# Changing a minibinder against a Streptomyces SCP2 domain-containing protein

The binder covers a mostly helical patch of an SCP2 domain-containing protein from Streptomyces, where aromatic and aliphatic side chains lie among charged ones. The binder itself is a 66-residue miniprotein with three helices. Every structure and binding outcome here is a computer prediction, not a measurement.

Target sequence: MAARTHDFRELRKLTEGRSAEEVEAAAVEACGGVDEVLDAVFTAYRDAFDPQRAGDAQGEFQFDVTTSAGTRQYTVAVGEGRCEARRGPGAPATAVTTVGLGNLLLMAAGEVTGFRLYGKKLLTTEGDLTAAIGFKDWFVFG

Starting binder: QLDKNEKKAIKIIQEKLQEEYKKAEKENPDNAKKLKRRFDRFMRKVRETREDVSFDEIIEEFERYI

Co-folded model of the target and the binder:
């Protein structure tokens, strides 16, 4: 079980004014590894889930996150007013989004939109693109 | 100029803005006017992409009103 809030609030402070590469490096240093950063990020997504915004949304949203230490898979499962986050692939994935760790952090912090990353080809999505694009609206990062 | 994925993203943004406009029209007329202006500007940028406006410029126009 990943630590709930390990450094995500601190990770958001690291994003301001930095490139994706700088953000990834700083986050990895702060948390002690790419896996620790990813656990913090996806725990933060789970904890930020807003059932009212999601309504009756359902799906398995797989993220293939490219990092300096290789690609990692996480899935955010949404349904029945609940959100879970886990390592590994969707079962089955509603959408598979590929994005770099630094850009994931920038997006989660609100420094860049998923639309912008998609247009620059820094984020790609296979599967239900409409659901994947709507995904971010279900979360409120306080 | 726009690829298949970019066209899909633009259509989804268009639909999202139109849905927000319809909701606001009934609940908050001042916000509806703001959303109408955003929608009109977004659609103008989309129409201009056939000329020399890139996907990035369309997204910048959308983000200007977030």
């Amino acid at each position: 079980m990943a630590a709930r809030t390990h450094d995500f609030r601190e990770l958001r402070k690291l994003t301001e004014g930095r490139s994706a590469e700088e953000v990834e490096a700083a986050a990895v240093e702060a948390c002690g590894g790419v896996d620790e950063v990813l656990d913090a990020v996806f725990t933060a997504y789970r904890d930020a889930f807003d059932p009212q915004r999601a309504g009756d949304a359902q799906g398995e949203f797989q993220f293939d996150v490219t990092t300096s230490a290789g690609t990692r898979q996480y899935t955010v499962a949404v349904g029945e007013g609940r959100c879970e986050a886990r390592r590994g692939p969707g079962a089955p994935a509603t959408a598979v989004t590929t994005v770099g760790l630094g850009n994931l952090l920038l997006m989660a912090a609100g420094e860049v939109t998923g639309f912008r990353l998609y247009g620059k080809k820094l984020l790609t999505t296979e599967g239900d693109l409409t659901a994947a694009i709507g995904f971010k609206d279900w979360f409120v990062f306080g | 100029q726009l690829d298949k994925n970019e066209k899909k993203a633009i259509k989804i943004i268009q639909e999202k803005l139109q849905e927000e406009y319809k909701k606001a029209e009934k609940e908050n007329p001042d916000n509806a006017k703001k959303l109408k202006r955003r929608f009109d500007r977004f659609m103008r940028k989309v129409r201009e992409t056939r000329e020399d406006v890139s996907f990035d410029e369309i997204i910048e126009e959308f983000e200007r009103y977030i």

At the start, binder helix 1 lies along the target's F115, Y118, L129 and I133, with salt bridges to K121 and D137. Helix 3 meets the target's T113, F115, R116, G119 and K120. All changes are to the binder, and each candidate is built on, and compared with, the running best.

## D3Q, N5H, A9V and E63L

How do these four changes fare together?

Result: Computed binding goes down. No reliable pose emerges, so the new contacts are unknown. The changes remove the acids that pair with the target's K121 (D3, in the opening loop) and R116 (E63, helix 3), and enlarge two helix 1 residues resting on its Y118. Lost charge pairing or crowding could be responsible.

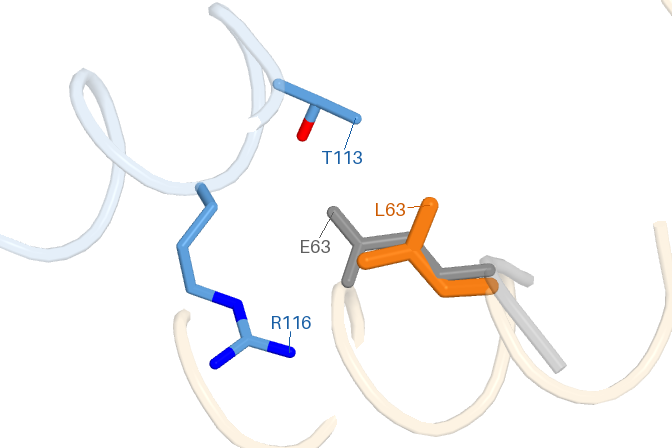
E63L laid onto the earlier pose near T113 and R116, with the old side chain gray, the new one orange and target residues blue. Only one of the repeated predictions is pictured each time, with dashes for its possible hydrogen bonds; the discussion ignores those that don't recur across predictions.

## I12L and K23R

What do two conservative changes in helix 1 do?

Result: The candidate is predicted to bind far better and becomes the running best. Like I12, L12 contacts the target's L129 and I133, but it also reaches F115. Leucine branches farther from the backbone and favors helices, which may suit this hydrophobic surface. Position 23 has no stable contact before or after, though its contribution is not tested separately.

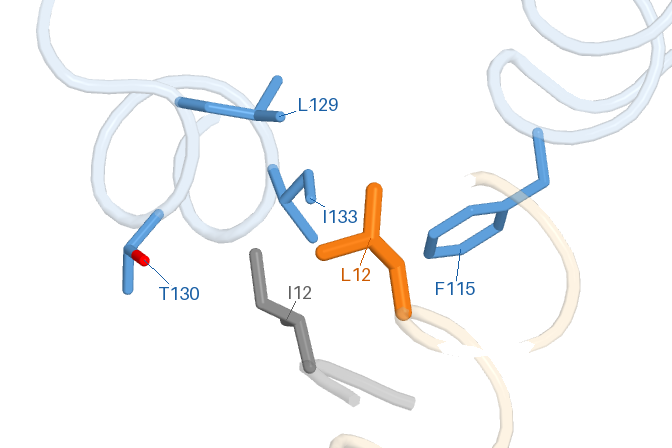
I12L with the target's F115, L129, T130 and I133.

## E15I

What if a helix 1 glutamate becomes hydrophobic?

Result: E15I is expected to help and is carried forward. E15 has no lasting contact, whereas I15 packs against the target's I133, plausibly extending the nonpolar contact around L12. Binder N5 no longer packs against the target's Y118.

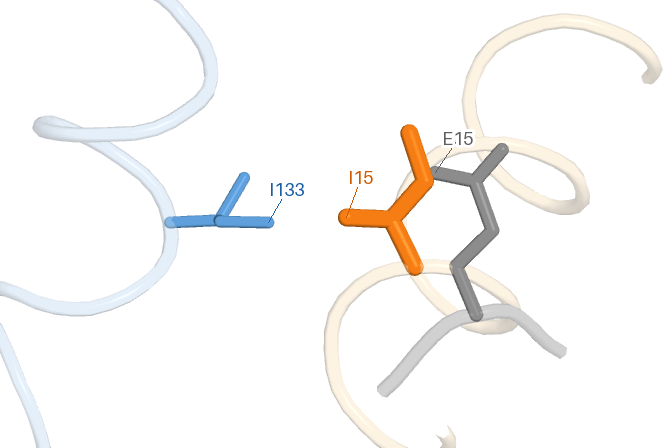
E15I beside the target's I133.

## E6Y, K16Q, F55L and E63D

How does this set, spanning helices 1 and 3, compare?

Result: It is a much poorer predicted binder, with no dependable pose. In the running best, E6 touches the target's G119, K16 pairs with D137, F55 covers R116, G119 and K120, and E63 engages T113 and R116. Added bulk at 6, lost charge at 16 or shorter reach at 55 and 63 could each matter.

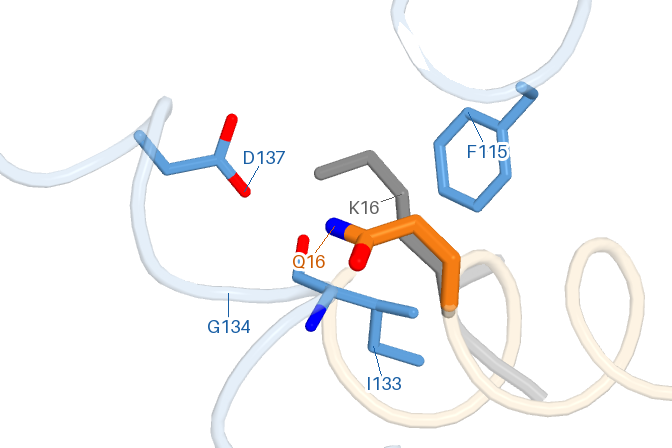
K16Q laid onto the earlier pose, with the target's F115, I133, G134 and D137.

## E6L, I13W, K16I and E60D

What comes of three hydrophobic changes in helix 1 and a shorter acid in helix 3?

Result: Computed binding drops sharply, and the pose is uncertain. Tryptophan may be too large where I13 meets the target's F115, and isoleucine cannot replace K16's salt bridge to D137. E6 also gives up its place-holding side chain at G119, while E60 only grazes R116 to begin with.

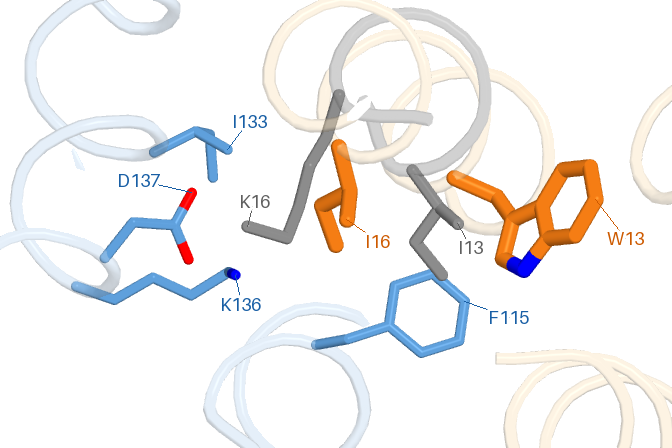
K16I and I13W with the target's F115, I133, K136 and D137.

## R37E

Does a charge reversal in helix 2 matter?

Result: It is predicted to be harmless but no improvement, and is not kept. Neither side chain holds a contact with the target, which probably explains the indifference.

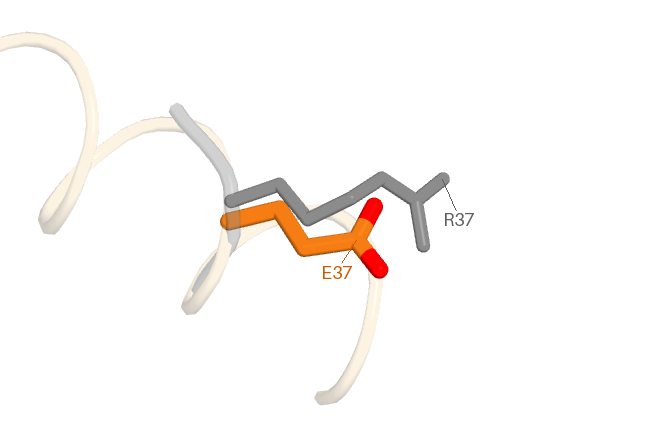
R37E, with no target residue close enough to draw.

## D3G, K8R, I13A and K16N

What happens with these changes to the opening loop and helix 1?

Result: The candidate is predicted to bind worse. R8 still meets the target's Y118, and A13 and N16 still meet F115. N16 adds contact with I133 and a hydrogen bond to K136. However, the salt bridges to K121 and D137 disappear, as does I15's contact with I133, and these losses may outweigh the gains.

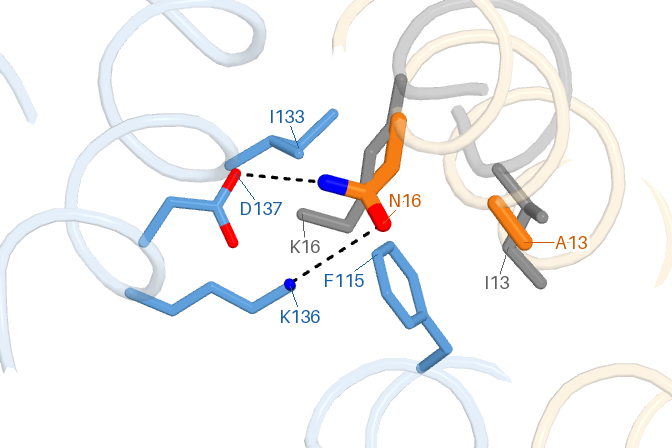
K16N and I13A with the target's F115, I133, K136 and D137.

## N5V

How does valine fare near the start of helix 1?

Result: Computed binding stays about level, and N5 remains. Asparagine hydrogen-bonds to the backbone of the target's Y118 and touches G119 and K121. Valine cannot make that bond but packs against all these residues, apparently an even trade here.

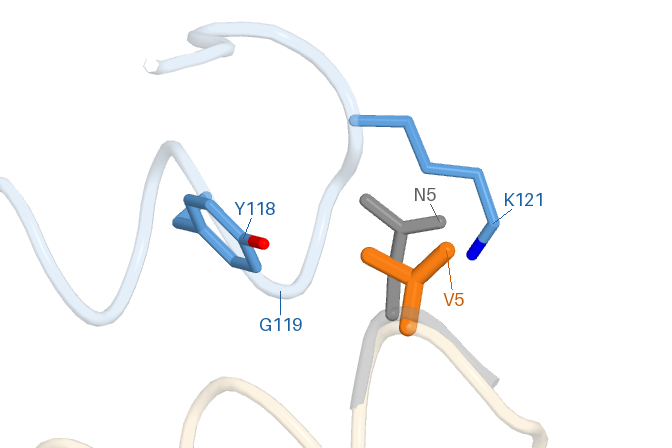
N5V with the target's Y118, G119 and K121.

## N5M, E6Q, K16M and D56Q

What follows when four polar or charged residues change at once?

Result: The set is expected to hurt badly and yields no trustworthy pose. In helix 1, M5 cannot make asparagine's hydrogen bond, Q6 removes a charge beside the target's G119, and M16 cannot pair with D137. In helix 3, Q56 lacks the charge that engages R116 and K120. Weaker charge complementarity is a plausible cause.

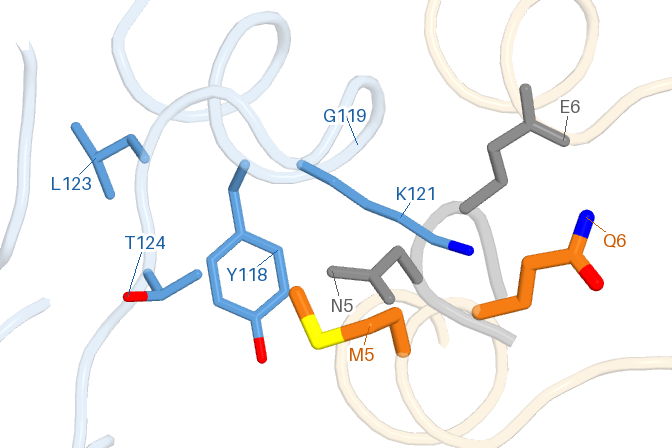
N5M and E6Q with the target's Y118, G119, K121, L123 and T124.

## E20V and D56P

What about replacing one acid in helix 1 and another in helix 3?

Result: The pair is predicted to be very harmful, leaving the pose unresolved. V20 removes a negative charge near the target's D137, which looks favorable in principle. P56 is the likelier problem, since it forfeits the salt bridges to R116 and K120 and may distort its helix.

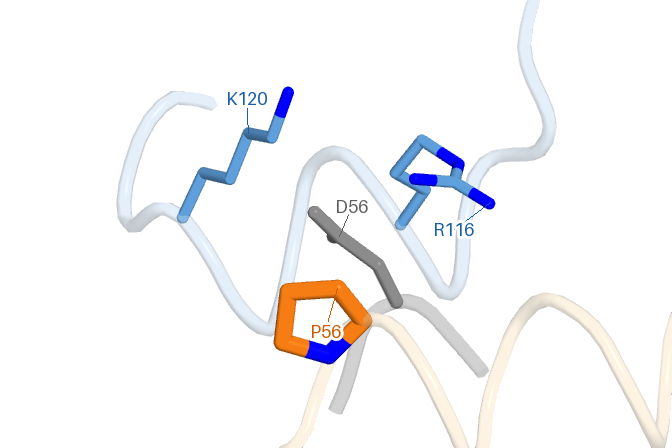
D56P with the target's R116 and K120.

## K16R

Are lysine and arginine interchangeable at this helix 1 position?

Result: Computed binding goes down. Both contact the target's F115 and pair with D137, and binder L12 even gains contact with L129. The contacts do not explain the decline.

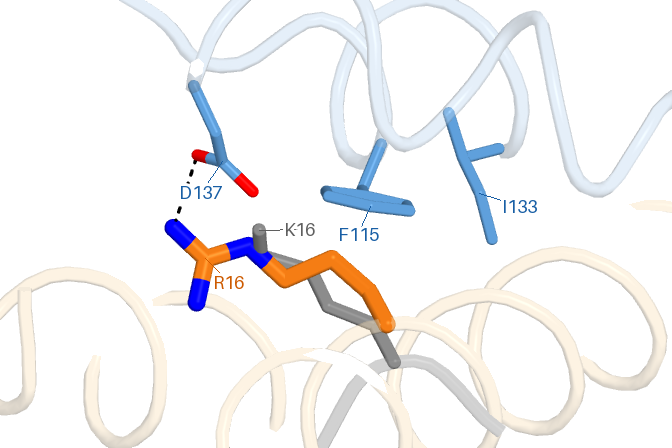
K16R with the target's F115, I133 and D137.

## E6P and K8R

How do these two changes early in helix 1 play out?

Result: The candidate is predicted to bind far worse, and its placement is unclear. E6 sits against the target's G119 and K8 against Y118. Arginine preserves that contact in an earlier candidate, so suspicion falls more on proline, which removes a charge and constrains the backbone.

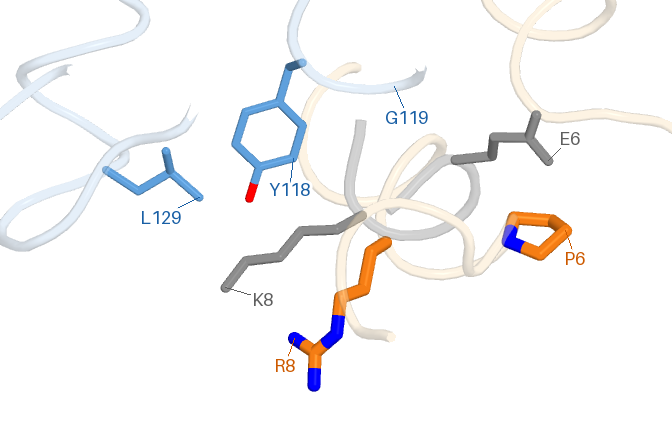
K8R and E6P with the target's Y118, G119 and L129.

## E6K, L12M, K16E and F55L

What do two charge reversals and two hydrophobic swaps do?

Result: Computed binding falls steeply, with no credible pose. In helix 1, E16 would face the target's acidic D137, and K6 brings positive charge toward the lysines beside G119, so repulsion is plausible. M12 and, in helix 3, L55 also reshape side chains that pack on the target.

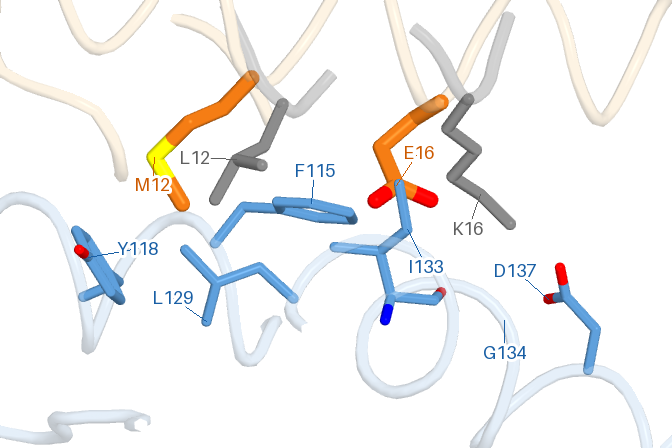
K16E and L12M laid onto the earlier pose, with the target's F115, Y118, L129, I133, G134 and D137.

## I59E and E63Y

What if helix 3 carries its glutamate one turn earlier?

Result: This is a far poorer predicted binder. E59 takes over E63's hydrogen bond to the target's T113 and salt bridge to R116, but loses isoleucine's contact with F115. Y63 merely rests on T113. Despite some new packing elsewhere, the D3–K121 and D56–K120 binder–target pairs break, suggesting that moving the acid shifts the binder unfavorably.

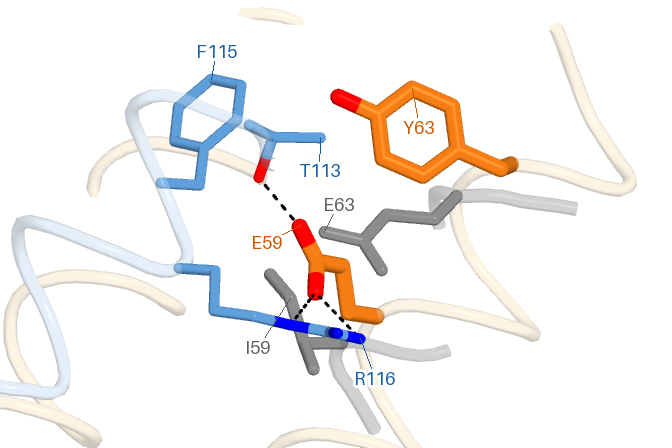
I59E and E63Y with the target's T113, F115 and R116.

## K16R, E51P, E60A and R64P

How does arginine 16 fare alongside three other changes?

Result: The combination is predicted to be helpful and becomes the running best. R16 keeps the target's F115 and D137 as partners, though it nears the like-charged K136. A60 in helix 3 still only brushes R116. Position 51, in a loop, and position 64, late in helix 3, remain without stable contacts.

Elsewhere, binder D56 and E63 gain packing on R116, I66 meets F115 as I59 and F62 leave it, and E20 no longer sits close to D137. Because K16R alone is expected to hurt, the gain seems to need its companions, perhaps through prolines adjusting helix 3.

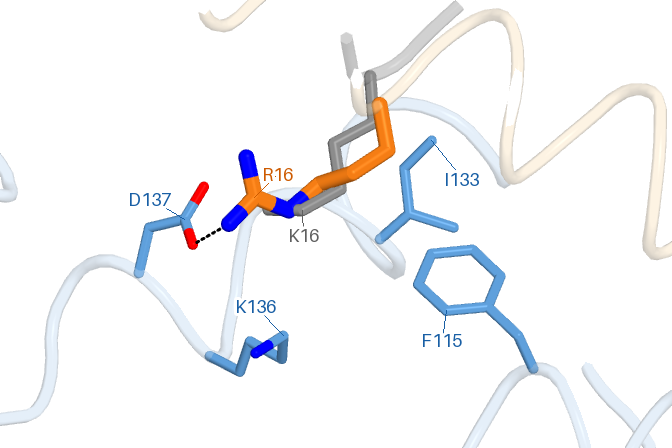
K16R with the target's F115, I133, K136 and D137.

## N5V

What does this helix 1 change do in the new running best?

Result: Here it is expected to hurt greatly. V5 touches the target's Y118 and K121 but loses the backbone hydrogen bond and, this time, G119. Binder E6 also leaves G119, D56 stops packing on R116, and E20 approaches D137. Valine's packing seems to compensate in one background but not in this one.

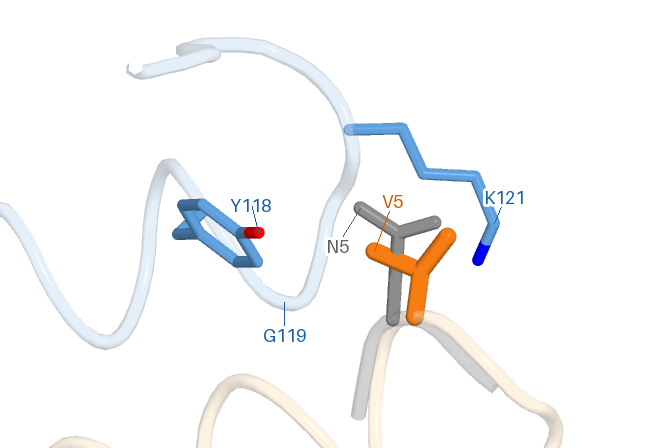
N5V with the target's Y118, G119 and K121.

## E19Q and N31R

How do one change in helix 1 and one in helix 2 compare?

Result: Computed binding goes down a long way. Unlike E19, Q19 engages the target, touching I133 and hydrogen-bonding to the T130 backbone. Position 31 stays unengaged. Binder I59 regains F115, but N5 loses G119, D56 loses packing on R116, and E20 nears D137. The new contacts may come at the expense of the overall fit.

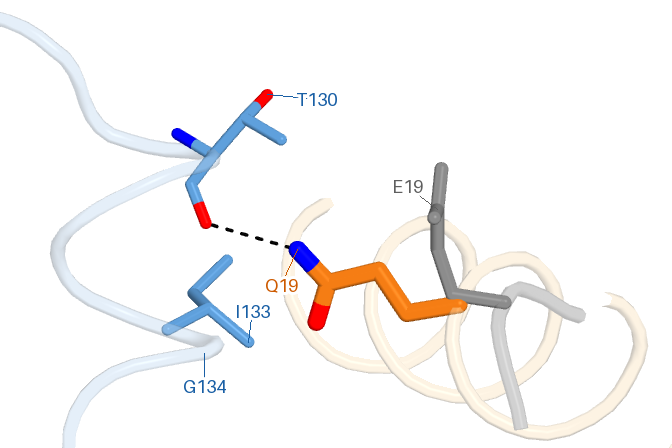
E19Q with the target's T130, I133 and G134.

## Y21H and K34E

What is the effect of these changes in helices 1 and 2?

Result: The candidate is predicted to bind much worse. Neither position contacts the target consistently, before or after, and only D56's packing on the target's R116 is lost. That hardly explains so large a drop, though the binder's own fold could be affected.

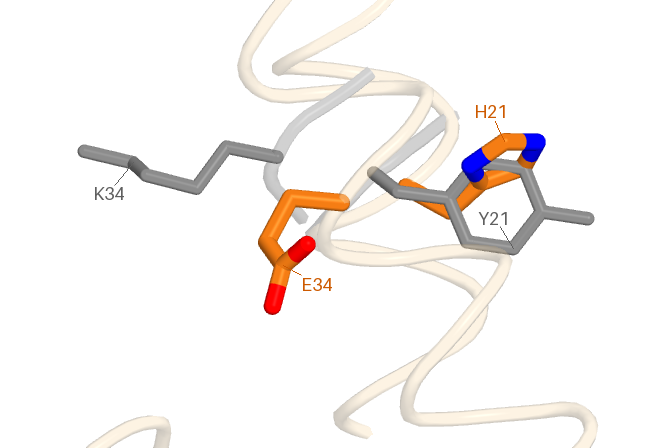
Y21H and K34E, with no target residue close enough to draw.

## The best design

The best design carries I12L, E15I, K16R, K23R, E51P, E60A and R64P. It is predicted to bind far better than the start, with a confidently modelled interface.

Final binder: QLDKNEKKAIKLIQIRLQEEYKRAEKENPDNAKKLKRRFDRFMRKVRETRPDVSFDEIIAEFEPYI

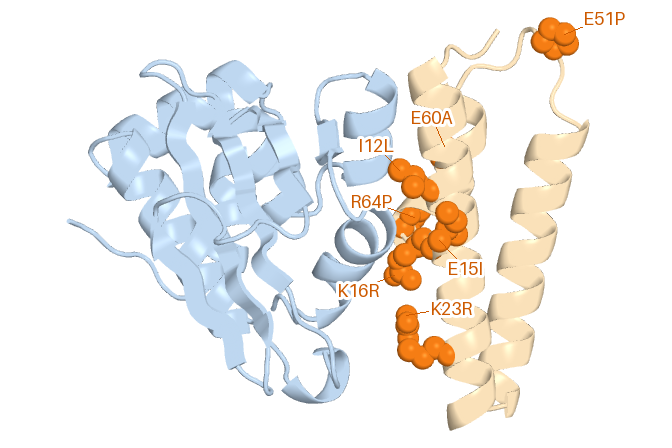
The final complex, with the target pale blue, the binder pale orange and side chains that differ from the start as orange spheres.

## What this target wants

The predictions favor a nonpolar face on helix 1. Binder L12 spans the target's F115, Y118, L129 and I133, flanked by A9 on Y118, I13 on F115 and I15 on I133. From helix 3 and the tail, F55, I59 and I66 add hydrophobic packing around the target's F115, R116 and G119.

Around this face, they favor matched charges: acids at binder 3, 56 and 63 for the target's K121, K120 and R116, and bases at 16 and 23 for D137. Whether lysine or arginine suits 16 depends on the other changes. Asparagine is the safer choice at 5, where it bonds to the Y118 backbone.

The predictions discourage removing the charges at 3, 16, 56 or 63, or replacing E6, although that evidence comes entirely from combined changes. Prolines at 6 and 56 appear only in poorer predicted binders, while those at 51 and 64 are accommodated. Avoid assuming that an extra contact helps, or that a residue away from the target is free to change.